# Substitutions in a minibinder against a Halocatena HEPN domain protein

The target is a HEPN domain-containing protein from Halocatena.

Target sequence: MDVCMPDSPSPPDPVIELELAYDALNEADVLRKQGGDRGAISRLYYACFHAAQAVLYDRGFDPQTHGTAIRWFGQEVVVPGDASEAAGSFFNEMYDLRTEADYKPPPTANVEALYVRTEVFIDDMAALLGADADTGEE

Starting minibinder: SYKATLNKLEKQNKKNLKKIKKLVKEALAAGKNEKYVMTTKRIAEINSRSLQAAIDKVRKEGATKKSLRKLARTQKKQFNFQKRALAQ

All structures and outcomes here come from computational prediction, not measurement, and real binding may differ.

## 1. Y36R

Predicted affinity decreases sharply with Y36R, so the starting design remains the baseline. On binder helix 2, Y36 hydrogen-bonds to target D13 and lies against D13, V15 and I16. The arginine mutant has no reliable pose. Arginine could in principle pair with the aspartate, but it is probably a poor replacement for an aromatic ring over valine and isoleucine.

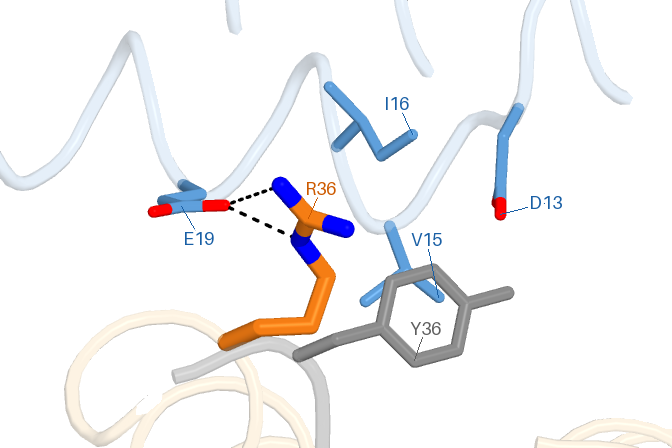
Y36R near target D13, V15, I16 and E19, with the old side chain in gray, the new one in orange and target residues in blue. Each close-up shows one of several predicted models, with close polar atoms joined by dashes; a bond that most other predictions lack is treated as absent in the text.

## 2. Q78H

Q78H is predicted to diminish binding and is dropped. From binder helix 3, Q78 hydrogen-bonds to the backbone of target A127 and rests against G130 and A131. Histidine only grazes A127, L129 and G130, while binder I43 loses contact with target V15 and L129. The rigid ring may be unable to reach the backbone as glutamine does.

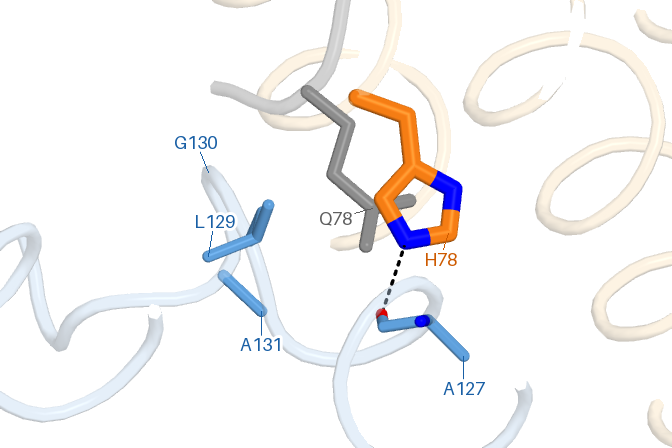
Q78H beside target A127, L129, G130 and A131.

## 3. Q88A

The Q88A mutant scores far below the baseline. The binder's last residue only brushes target D13, and alanine makes no lasting contact. The pose shifts: binder K35 loses its salt bridges to target E19 and D23, while binder K32 pairs with E19 and binder N33 hydrogen-bonds to D23 and the Y22 backbone. So faint an original contact does not explain the rearrangement.

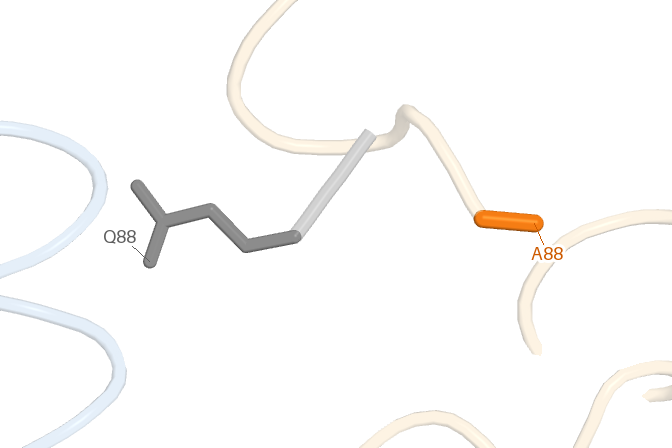
Q88A, with the earlier binder overlaid on the mutant's pose and no target residue near enough to draw.

## 4. Q78I

With Q78I, the binder is predicted to bind much more weakly. Isoleucine cannot make glutamine's side-chain hydrogen bond to the backbone of target A127, and it finds no stable contact in return. The binder adopts a different pose, suggesting that this bond helps position the starting design.

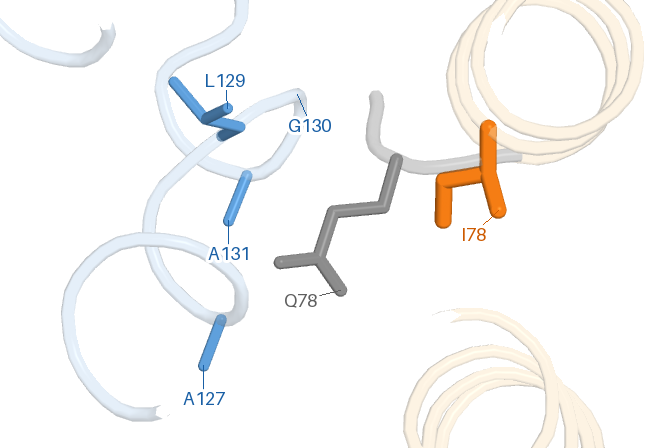
Q78I with target A127, L129, G130 and A131.

## 5. I46R

I46R is predicted to be strongly deleterious. On binder helix 2, I46 sits against target D123, A126 and A127, whereas the mutant cannot be placed with confidence. The aspartate might seem to invite a positive charge, but the alanines offer a small nonpolar surface that probably suits a compact hydrophobic side chain better.

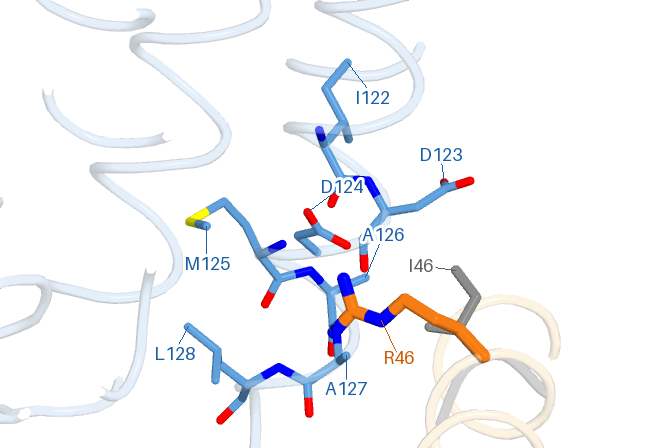
I46R overlaid on the baseline pose, near target D123, A126 and A127.

## 6. Q78V

Predicted affinity falls steeply with Q78V, and no dependable pose emerges. Valine is short and nonpolar, so it cannot reproduce the bond from Q78 to the backbone of target A127. This fits the result with isoleucine.

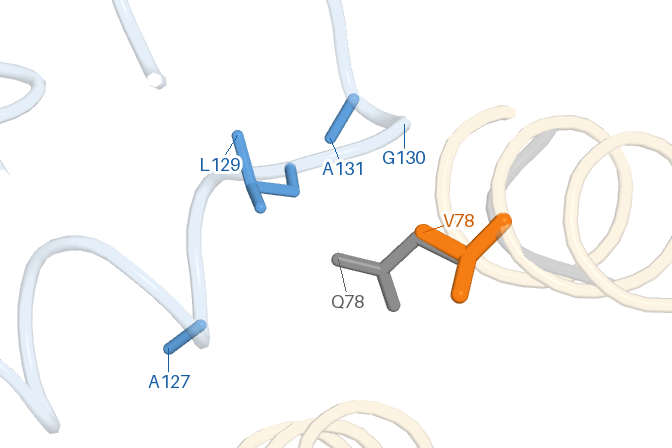
Q78V overlaid on the baseline pose, beside target A127, L129, G130 and A131.

## 7. Q78F

Q78F scores far below the baseline, with an uncertain placement on the target. Phenylalanine offers more surface than valine but still no hydrogen bond to target A127. In the starting design, extra hydrophobic bulk apparently cannot make up for that polar contact.

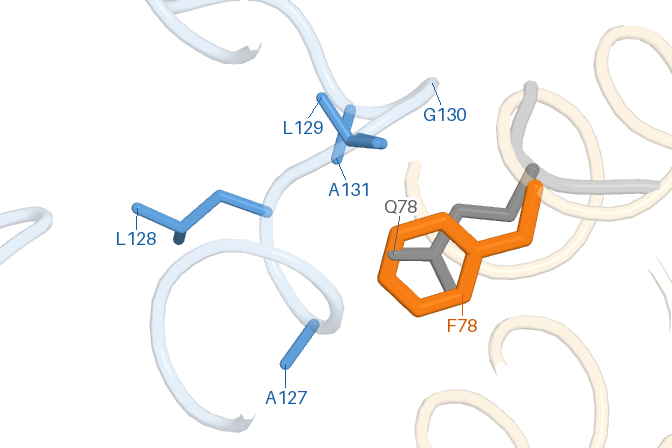
Q78F overlaid on the baseline pose, with target residues A127 through A131.

## 8. F81Y

F81Y is predicted to diminish binding greatly. On binder helix 3, F81 lies against target P14, V15, L129 and G130. Tyrosine gains a hydrogen bond to D13 but keeps only V15 from that patch, and binder Q78 switches its backbone partner from target A127 to L129. Satisfying the added hydroxyl may draw the ring out of its nonpolar seat, costing more than the new bond provides.

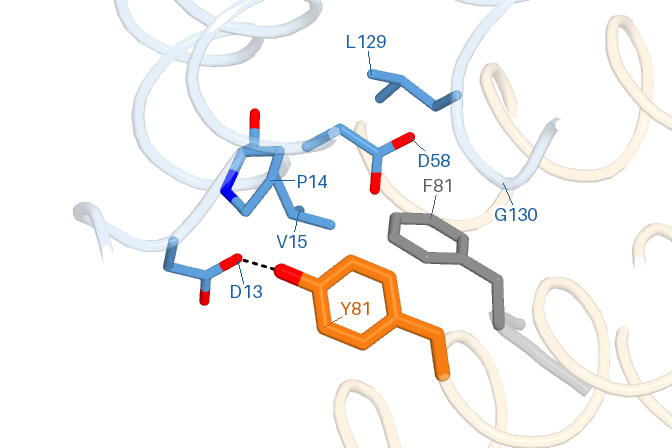
F81Y among target D13, P14, V15, L129 and G130.

## 9. N7K

Predicted affinity increases with N7K, which becomes the baseline. Neither asparagine nor lysine at this helix 1 position touches the target consistently. Elsewhere, binder T39 gains contact with target L18, and binder R42 forms a salt bridge with target E119. The effect seems indirect: lysine may favor the helix or complement the acidic target from a distance, but the contacts do not establish a cause.

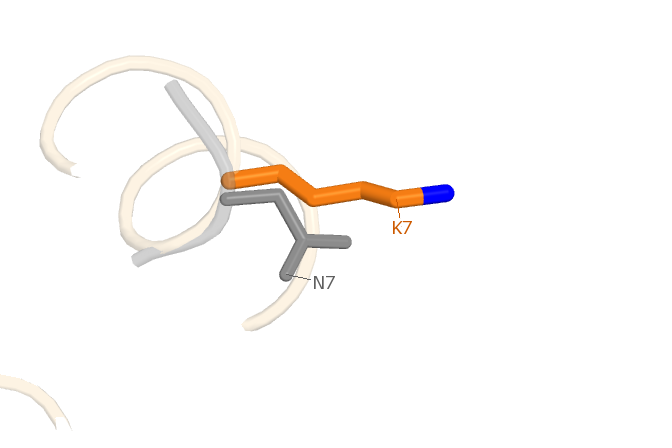
N7K, with no target residue close enough to show.

## 10. F81L

The F81L mutant is predicted to bind more weakly than the N7K baseline. Of the ring's partners, target P14, V15, L129 and G130, leucine retains only L129. Binder T39 and I43 also lose hydrophobic contacts, although binder R73 and T74 pick up target D132. Leucine is nonpolar but probably too small to span the patch, and F81 stays.

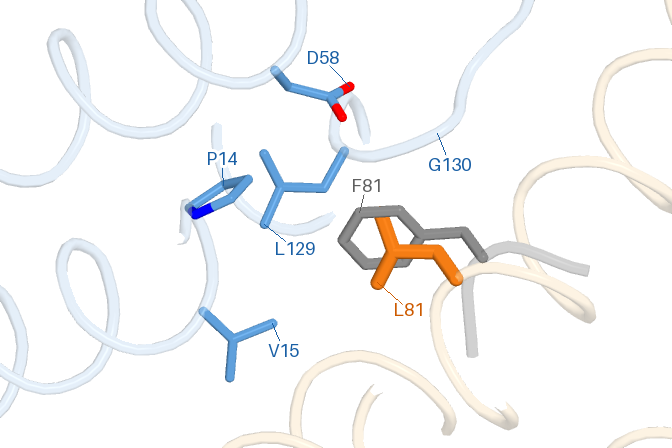
F81L near target P14, V15, L129 and G130.

## 11. N47Q

N47Q is predicted to boost binding and joins N7K in the baseline. On binder helix 2, N47 hydrogen-bonds to the backbone of target L129. Glutamine keeps that bond, reaches the A126 backbone too, and rests against A127. Its extra methylene probably lets the amide fit the end of this target helix better. The gain comes even though binder R42 loses its salt bridges to target E119 and D123, and binder T39 leaves target L18.

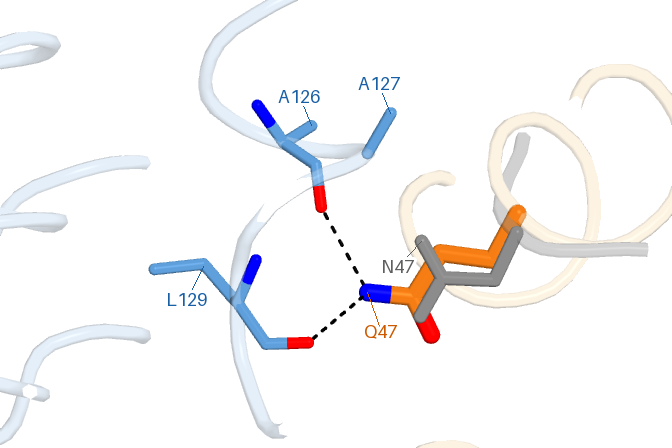
N47Q beside target A126, A127 and L129.

## 12. Q78F

On the N7K+N47Q baseline, Q78F is predicted to be neutral and is not kept. Phenylalanine trades the backbone hydrogen bond to target A127 for packing against that residue, and binder Q47 loses its own contact there. Binder K77 gains backbone hydrogen bonds to target A131 and D134.

The same substitution was strongly deleterious in the predictions for the starting design. Q47 may now secure this region well enough to make the Q78 bond dispensable, though the backgrounds also differ by N7K.

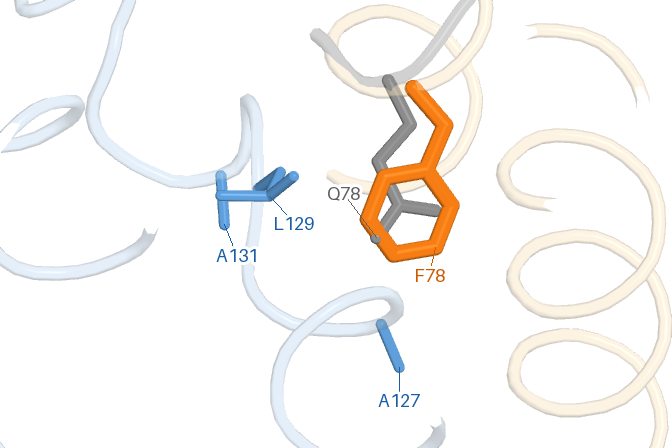
Q78F with target A127, L129 and A131.

## 13. S1D

Predicted affinity is essentially unchanged by S1D, and the baseline keeps serine. Neither residue makes a persistent target contact from the binder's N-terminus, which is consistent with the added charge mattering little.

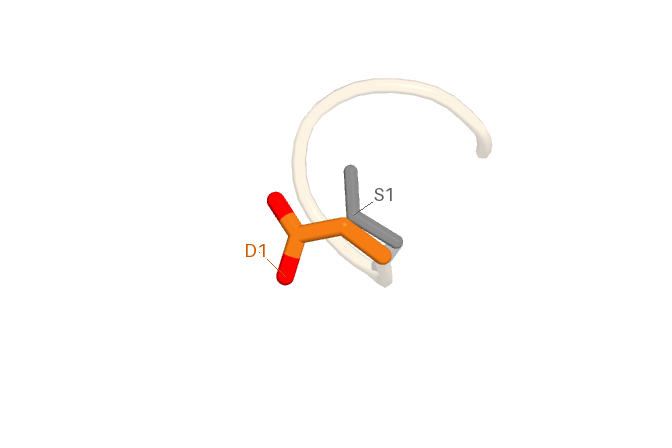
S1D, with no target residue within drawing range.

## 14. Q78R

Q78R scores about level with the baseline and is not adopted. Like glutamine, arginine is long, flexible and able to donate a hydrogen bond, and it preserves the link to the backbone of target A127. Its charge brings no evident advantage here.

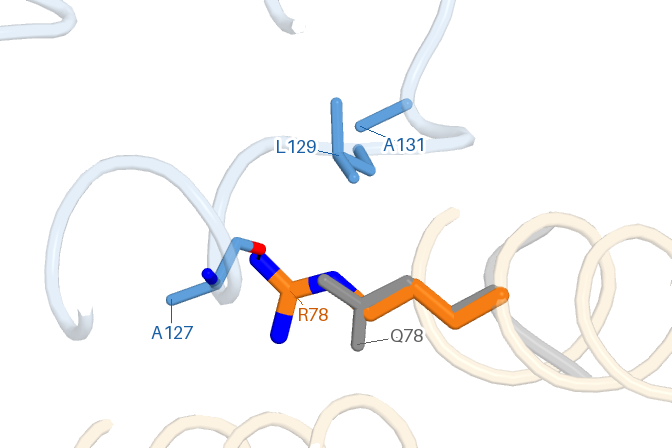
Q78R near target A127, L129 and A131.

## 15. R42E

R42E is predicted to be highly deleterious, leaving no trustworthy pose. In the baseline, R42 on binder helix 2 lies against target Y22. Its earlier salt bridges to target E119 and D123 are absent, but those acids remain nearby. Glutamate probably repels them while offering less surface to the tyrosine.

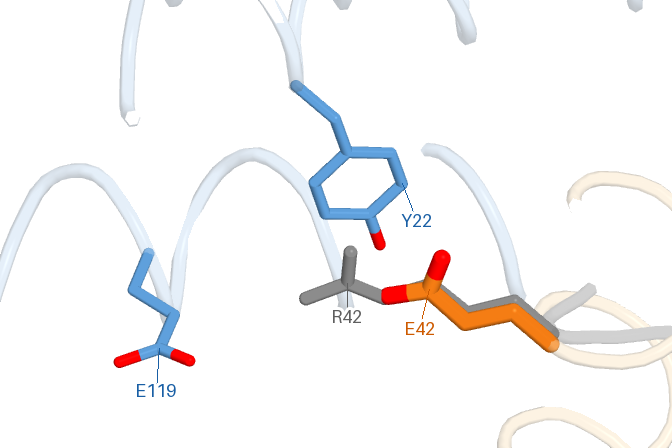
R42E overlaid on the baseline pose, with target Y22 and E119.

## 16. F81L

Predicted affinity decreases when F81L is made on the N7K+N47Q baseline. Leucine again holds only target L129, giving up V15 and G130, and binder T39 also loses V15. Binder R42 regains its salt bridges and binder Q78 bonds to the target L129 backbone, but these do not compensate. Unlike position 78, position 81 appears to keep its preference as the design changes.

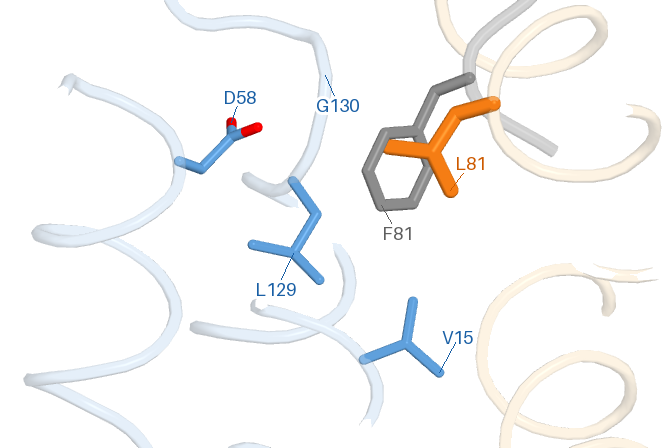
F81L beside target V15, D58, L129 and G130.

## 17. R69H

R69H is predicted to be neutral, so the baseline stands. On binder helix 3, R69 has no sustained target contact, and histidine only skims target E138. Such a peripheral touch probably contributes little.

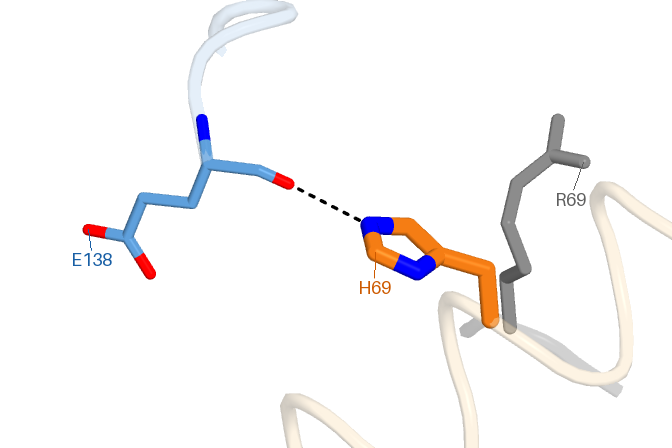
R69H with target E138.

## The resulting design

The best design is N7K+N47Q, which scores far above the starting minibinder and has a confidently predicted interface.

Final sequence: SYKATLKKLEKQNKKNLKKIKKLVKEALAAGKNEKYVMTTKRIAEIQSRSLQAAIDKVRKEGATKKSLRKLARTQKKQFNFQKRALAQ

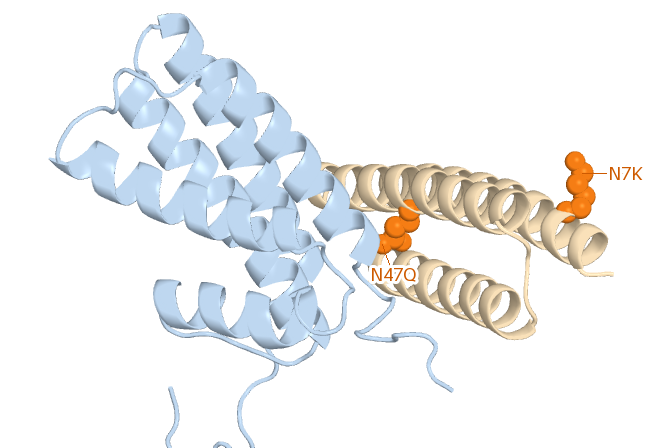
The final complex, with the target in pale blue, the binder in pale orange and the N7K and N47Q side chains as orange spheres.

## What the predictions favor

The predictions favor nonpolar coverage of target V15, I16, L18, A126, A127 and L129. Binder Y36 supplies a ring that also hydrogen-bonds to target D13, I46 supplies a compact hydrophobic group, and F81 spans target V15, L129 and G130. Binder T39 and I43 complete this surface, though neither was varied.

Around target A126 to L129, side chains that hydrogen-bond to the backbone are favored. Glutamine is preferred to asparagine at binder position 47. At position 78, glutamine works in both backgrounds tested, while arginine and phenylalanine merely match it alongside N7K+N47Q.

Positive charge suits the acidic border: binder K35, also unvaried, pairs with target E19 and D23, and binder R42 rests on target Y22 near E119 and D123. Lysine at binder position 7 is favored without a direct contact.

The predictions argue against arginine at binder positions 36 and 46, glutamate at 42, and leucine or tyrosine at 81. In the starting design, they also disfavor histidine or nonpolar residues at 78 and, for unclear reasons, alanine at 88. A new hydrogen bond or salt bridge is no guarantee of higher predicted affinity, especially when it comes at the expense of hydrophobic packing.